User: The target is a DUF892 domain-containing protein from Bradyrhizobium: MKDMQAHLERLRNEAEECELISKLATNATKKALFAKLAEHHRALVKEVEGAVASCSPSPSDDRVASEREGSPDA

The starting minibinder is: PSPEERMWMILLLEAFMVSQIAKFIIREFDPTPRKLRRAARRIIRQAAKRTPDPGIARSAARFFRRFIQEFLDEIDADN

Modelled complex:
Amino acid sequence: MKDMQAHLERLRNEAEECELISKLATNATKKALFAKLAEHHRALVKEVEGAVASCSPSPSDDRVASEREGSPDA
Amino acid sequence: PSPEERMWMILLLEAFMVSQIAKFIIREFDPTPRKLRRAARRIIRQAAKRTPDPGIARSAARFFRRFIQEFLDEIDADN
């Protein structure tokens, strides 16, 4: 099973990419397509963020995870 | 798998398919409804291979087909 946090970051990057393409596209149809795609990606990110926080709420554990970031399990 | 893990797997597949159609549209100079439908079918098949659970693949594909249909309807309504 994949790490949900890593997938969440990937979704955010994809949403930003779609938004940038929408801004750069000169074709009105493509512009609208990518704007809708970006909006949908951001909606998915929000759903995943809410579910992660609900399923495994760890603001305190986030601090421990941050502390552990520089020292992987060996 | 737990019901929560199943929901995560479905959401990840949905995100995968939406990302794949976005990549197709980037490369496609003239994205017509026919091309979008054909690409969507191919992407659904690719998503089904990413999970061993056909129920998860079916649920994600149902969402993606609805997403694509709404998209196509919006293009047709503009015309």

Expert: Every structure and every effect on binding described here comes from computation, not from an experiment.

User: Would the binder with E5D and I25P be a stronger or a weaker candidate?

Expert: Neither; it is predicted to be equivalent. Both substitutions lie in helix 1, which proline would tend to disrupt, but neither design settles reliably on the target, so there are no contacts to compare. The start remains the running best.

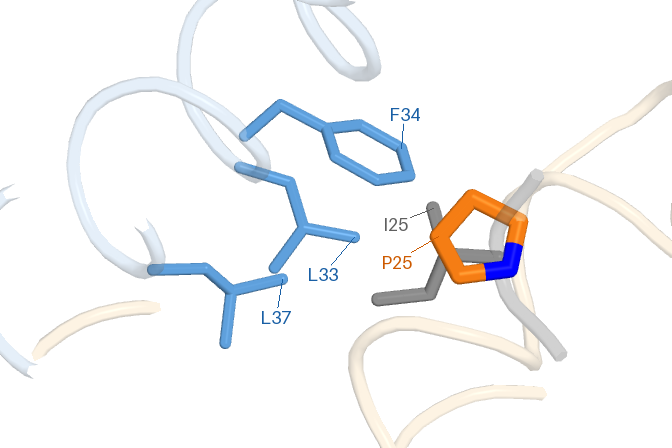
I25P near target L33, F34 and L37, with the old side chain gray, the new one orange and target residues blue. Only one of the repeated predictions is pictured each time, with dashes for its possible hydrogen bonds; the text follows the consensus of the predictions, so the two can differ.

User: Give a verdict on L12E with F63D: tighter, looser or the same binding?

Expert: The same, by prediction. E12 in helix 1 rests against target H7, while D63 in helix 3 finds no lasting partner. Trading these hydrophobic side chains for acids brings no evident benefit, and the start stays.

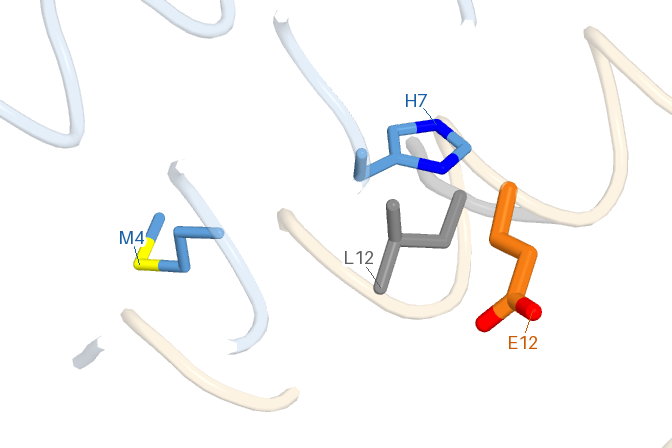
L12E beside target M4 and H7.

User: Are E4Q and I26V harmful or helpful to the complex?

Expert: Roughly neutral, as modelled. At opposite ends of helix 1, Q4 meets target S54 and V26 meets target F34. These contacts do not lift the variant above the start, so neither substitution is kept.

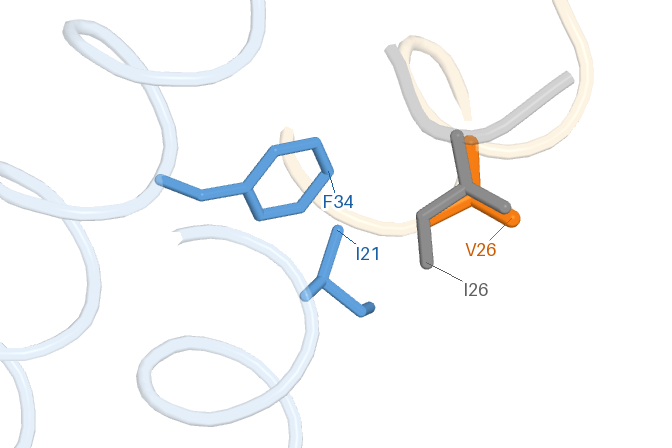
I26V beside target I21 and F34.

User: Should W8I with E74I be considered a downgrade from the running best?

Expert: No, a predicted upgrade. Where the start has no dependable placement, I8 in helix 1 now nestles among target M4, A51, V52 and C55, and I74 in helix 3 lies against target L33 and K36. Isoleucine plausibly suits these largely nonpolar surfaces better than bulky tryptophan or charged glutamate. This trial cannot divide the credit, and both carry forward.

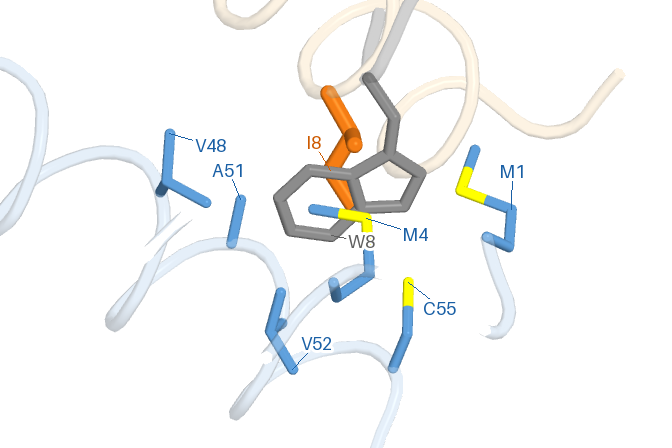
W8I among target M1, M4, V48, A51, V52 and C55.

User: Does I74A with D78A improve binding?

Expert: No, a regression is expected. In helix 3, I74 gives up its packing against target L33 and K36, and D78 its hydrogen bond to target T29. Alanine seems too short to hold either site. Binder K23 also comes near target R10, a possible repulsion. The pair is dropped.

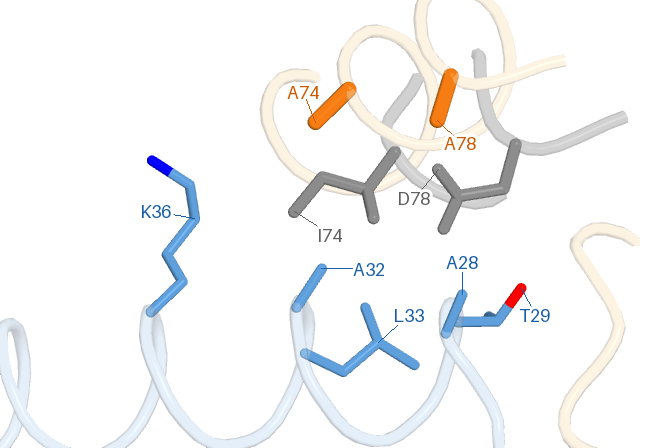
I74A and D78A with target A28, T29, A32, L33 and K36.

User: Would E4Q alone make a stronger or a weaker candidate?

Expert: Neither; the two look equivalent in the prediction. Glutamate and glutamine both lean on target C55 from the start of helix 1, suggesting that the charge matters little here. The running best keeps E4.

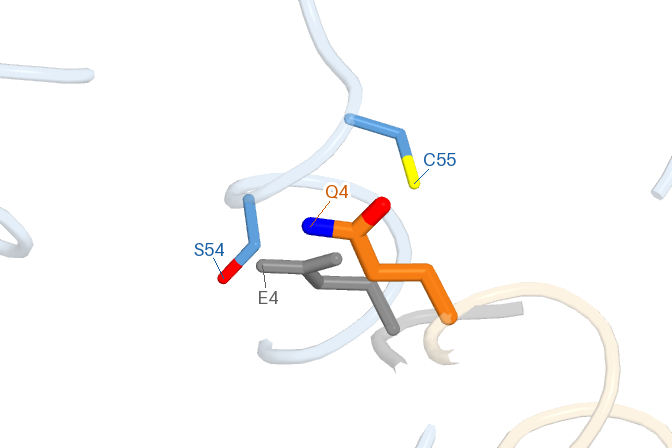
E4Q beside target S54 and C55.

User: What is the verdict on E4A: tighter, looser or the same?

Expert: Tighter, by prediction. The contact moves from target C55 to S54. Since glutamine makes no difference, alanine's small size or liking for helices is a likelier reason than lost charge. The interface shifts too: binder E14 gains a hydrogen bond to target H40, which binder E70 loses, and touches target L44, while binder V18 leaves target H41 and L44 for H40. E4A joins the running best.

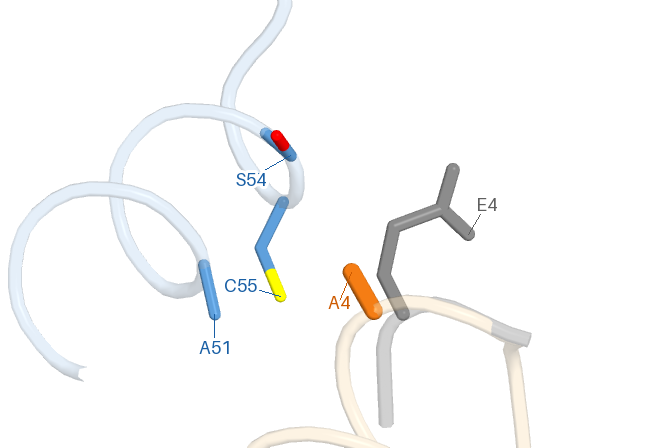
E4A beside target A51, S54 and C55.

User: Is L11V with E70P harmful or helpful?

Expert: Very harmful, as modelled. In helix 1, L11 covers target E47 and V48, whereas V11 meets target L44 and E47. P70 forfeits a salt bridge to target K36 and probably distorts helix 3, since proline cannot donate a backbone hydrogen bond. Binder I8 also loses target V52, and binder F67 loses target K36. Either substitution could contribute, and neither is kept.

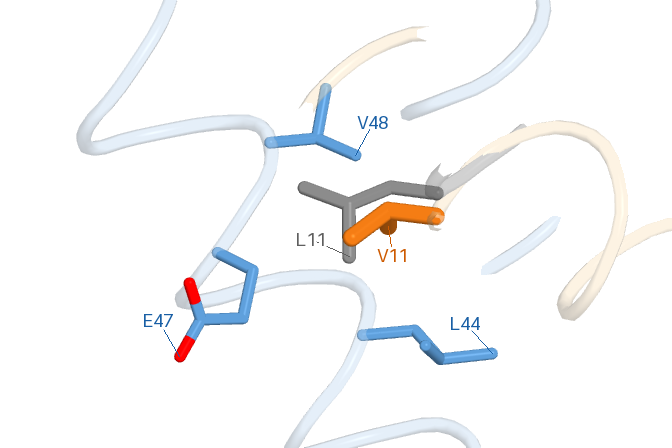
L11V beside target L44, E47 and V48.

User: Is I21L with F29P a downgrade?

Expert: Yes, a predicted downgrade. In helix 1, L21 sits more firmly on target L37 than I21 does, while loop position 29 only grazes target K30 either way. Binder E14 cedes its hydrogen bond with target H40 to binder E70. Proline may constrain the loop badly, but this trial cannot separate the two substitutions. Both are set aside.

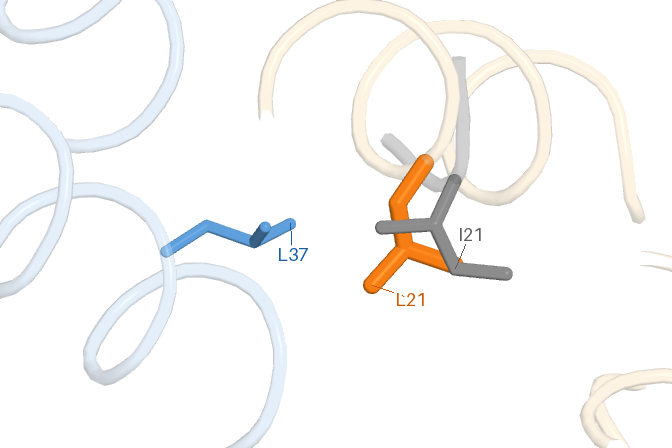
I21L beside target L37.

User: Does D78Q represent an improvement?

Expert: No, a computed regression. At the end of helix 3, glutamine presses against target A28 and T29, which aspartate only brushes, so the local contacts do not explain it. Losses elsewhere may: binder E14 lets go of target H40 and L44, and binder F67 of target K36. D78 stays.

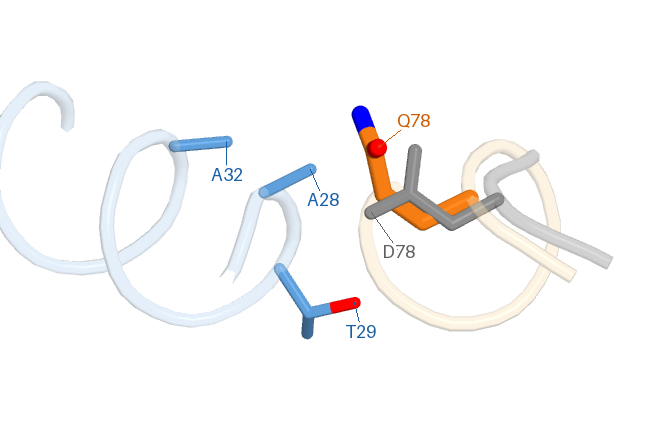
D78Q beside target A28, T29 and A32.

User: Would I8L with E14A be a stronger or a weaker candidate?

Expert: Weaker, the prediction suggests. L8 keeps target A51 and V52 but exchanges target M1 and M4 for C55. Further along helix 1, A14 cannot make glutamate's hydrogen bond to target H40 and hardly reaches target L44. That loss is a plausible cause, although binder E70 picks up a bond to the histidine. Neither substitution carries forward.

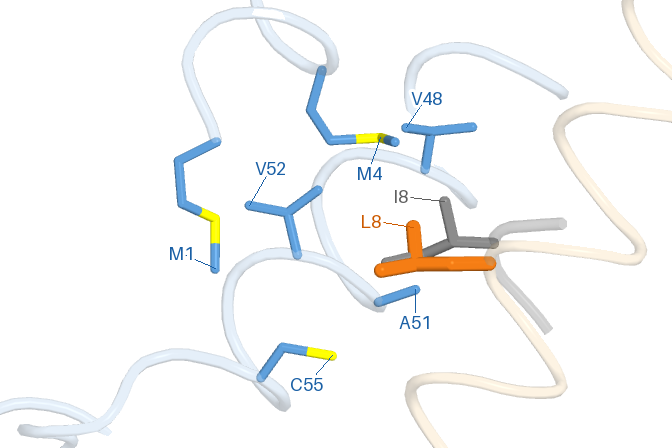
I8L among target M1, M4, V48, A51, V52 and C55.

User: Is binding tighter, looser or the same with S19H?

Expert: The same, as computed. S19 in helix 1 skims target E14 and H41, while the longer histidine lies against target E14 and hydrogen bonds to it. A new polar bond may only repay the cost of displacing water. The running best keeps S19.

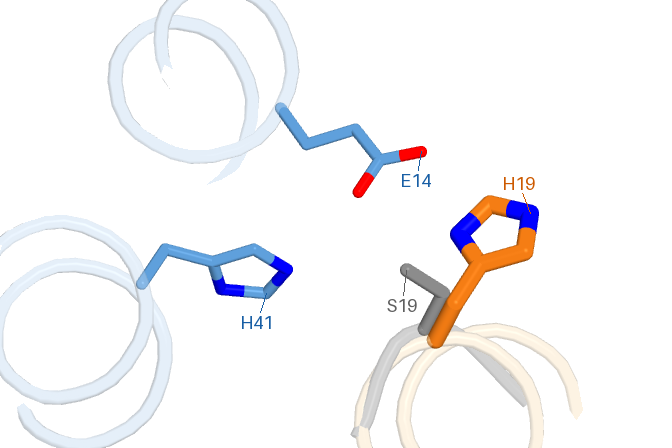
S19H beside target E14 and H41.

User: Do M9F and I74A harm or help the complex?

Expert: They are predicted to harm it. F9 in helix 1 reaches target M1, where M9 has no regular partner. However, I74 covers target A32, L33 and K36, and A74 only brushes the last. Binder F67 and E70 also lose hold of target K36. Both variants containing I74A fare worse, which suggests that the position needs bulk, though neither isolates it. The pair is discarded.

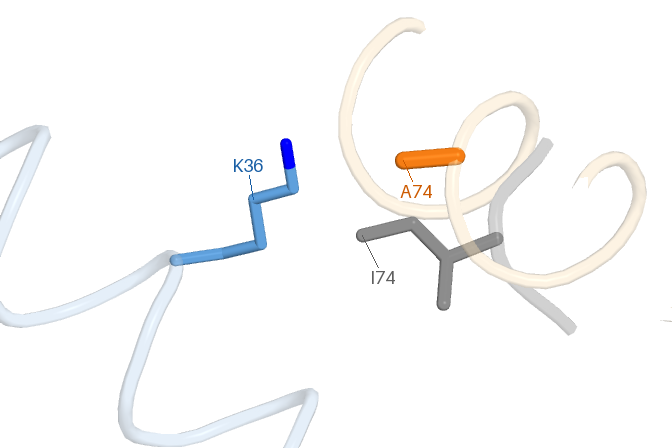
I74A near target K36, with the old binder laid onto the new pose.

User: Should F29P alone count as a downgrade?

Expert: Yes, the prediction makes it one, even without I21L. Both side chains only graze target K30, so direct contact offers no explanation. A stiffened loop may reposition helix 1, where E14 loses its hydrogen bond to target H40 and V18 slides from target H40 to L44. F29 stays.

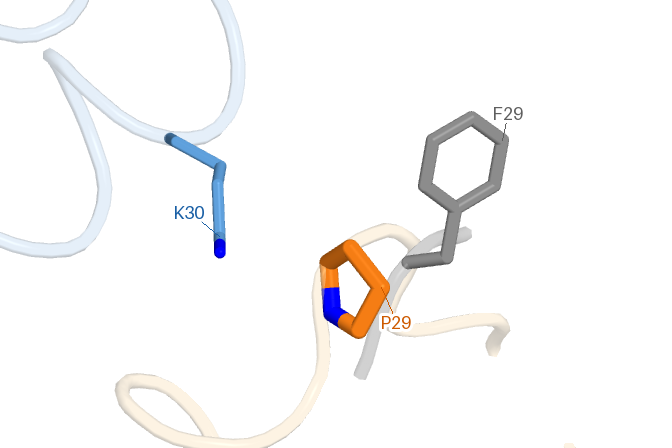
F29P beside target K30.

User: Does I25F improve binding?

Expert: No; predicted binding is neither better nor worse. Late in helix 1, the ring keeps isoleucine's contacts with target L33 and F34 and adds target L37. Other contacts come and go, with binder F67 losing target K36, so gains and losses may cancel. The running best is unchanged.

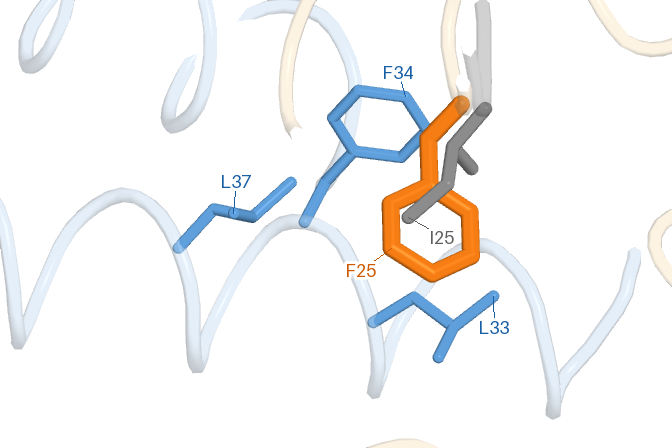
I25F beside target L33, F34 and L37.

User: Would I26Y with F63R be a stronger or a weaker candidate?

Expert: Stronger, by prediction. Y26 in helix 1 preserves the packing against target I21 and F34 and adds a backbone hydrogen bond with target K30. In helix 3, F63 has no consistent partner, whereas R63 forms a salt bridge with target E47, its long, positive side chain complementing the acid. Either or both could account for the gain, and both enter the running best.

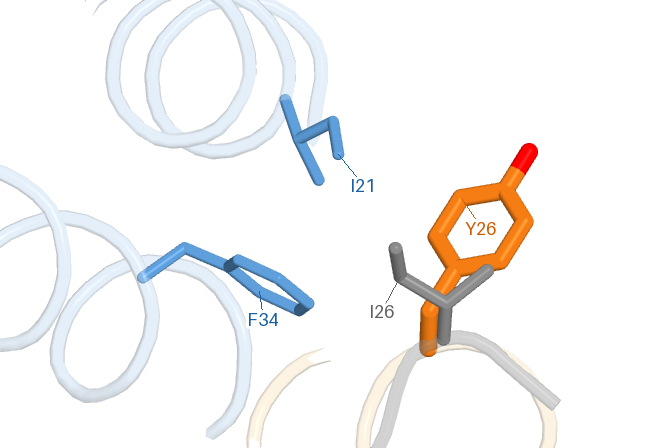
I26Y beside target I21 and F34.

User: Give a verdict on F71L: tighter, looser or the same?

Expert: Tighter, as modelled. In helix 3, leucine retains target L33 and K36 but loses the ring's contact with target L37, while binder I74 regains target A32. The smaller side chain may let the helix seat more comfortably. F71L carries forward.

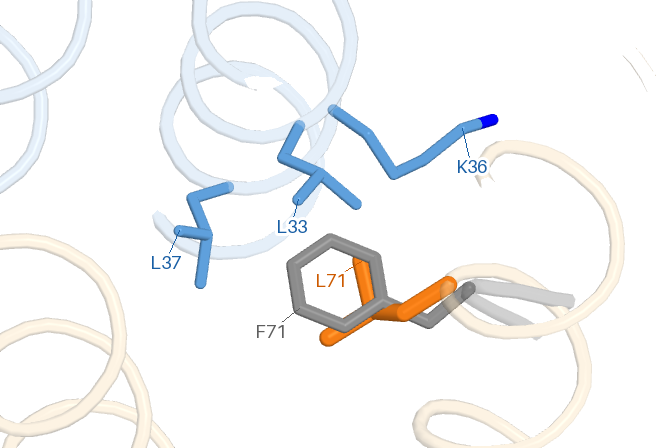
F71L beside target L33, K36 and L37.

User: Is I8L with L36I harmful or helpful?

Expert: Neither; the computed effect is roughly neutral. L8 holds target A51 and V52, loses target M4 and adds target M1, V48 and C55. Position 36 in helix 2 does not engage the target in either form. Leucine thus seems tolerable at position 8, which points toward E14A in the earlier pairing, although the background differs. Neither substitution is adopted.

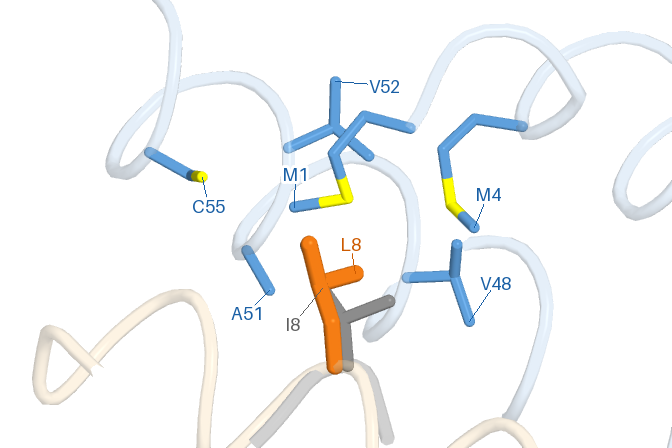
I8L among target M1, M4, V48, A51, V52 and C55.

User: Is L11K with F29Y a downgrade from the running best?

Expert: Yes, a downgrade is predicted. K11 keeps leucine's contacts with target E47 and V48 and even adds a salt bridge to that glutamate, while Y29, like F29, only skims target K30. The contacts do not account for the decline. Partly burying a charge may be costly, but the loop substitution could also matter. Both are left out.

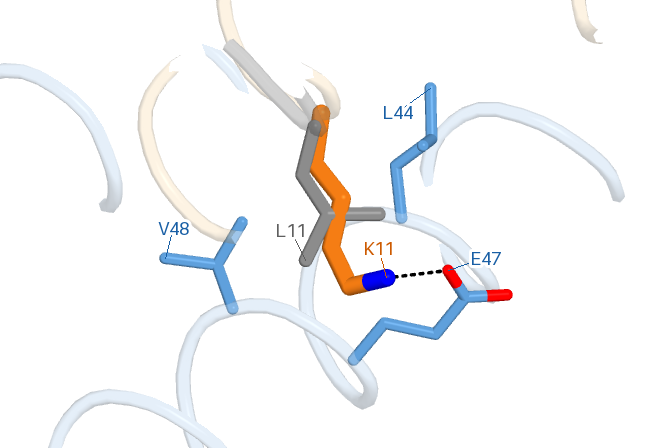
L11K beside target L44, E47 and V48.

User: Which design ranks highest overall?

Expert: The variant carrying E4A, W8I, I26Y, F63R, F71L and E74I, which is predicted to bind far better than the start: PSPAERMIMILLLEAFMVSQIAKFIYREFDPTPRKLRRAARRIIRQAAKRTPDPGIARSAARRFRRFIQELLDIIDADN

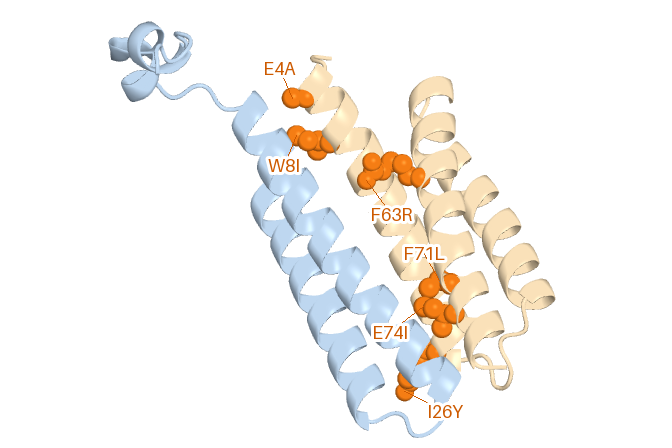
The whole final complex, with the target pale blue, the binder pale orange and side chains that differ from the start as orange spheres.

User: What does this target want from a binder?

Expert: The predictions favor two helices laying nonpolar side chains along the target's helices, supported by polar contacts. On binder helix 1, they favor a small residue at position 4, by target S54, and a medium aliphatic one at 8, against target M4, A51 and V52. Binder L11 covers target E47 and V48, and binder E14 supplies a hydrogen bond to target H40. Position 25 accepts isoleucine or phenylalanine against target F34, and tyrosine at 26, tried only alongside R63, spans target I21 and F34.

On helix 3, the favored arrangement has F67 against target K36, L37 and H40, with aliphatic L71, I74 and I75 gathered around target L33. Opposite charges pair binder R63 with target E47 and binder E70 with target K36, and aspartate is preferred to glutamine at binder position 78, beside target T29.

The predictions argue against proline at binder position 29. From paired substitutions only, they also caution against proline at 70, alanine at 14 or 74, and valine or lysine at 11. They give no reason to add contacts for their own sake: S19H and I25F touch more of the target without a predicted gain, while F71L trims a side chain and ranks higher.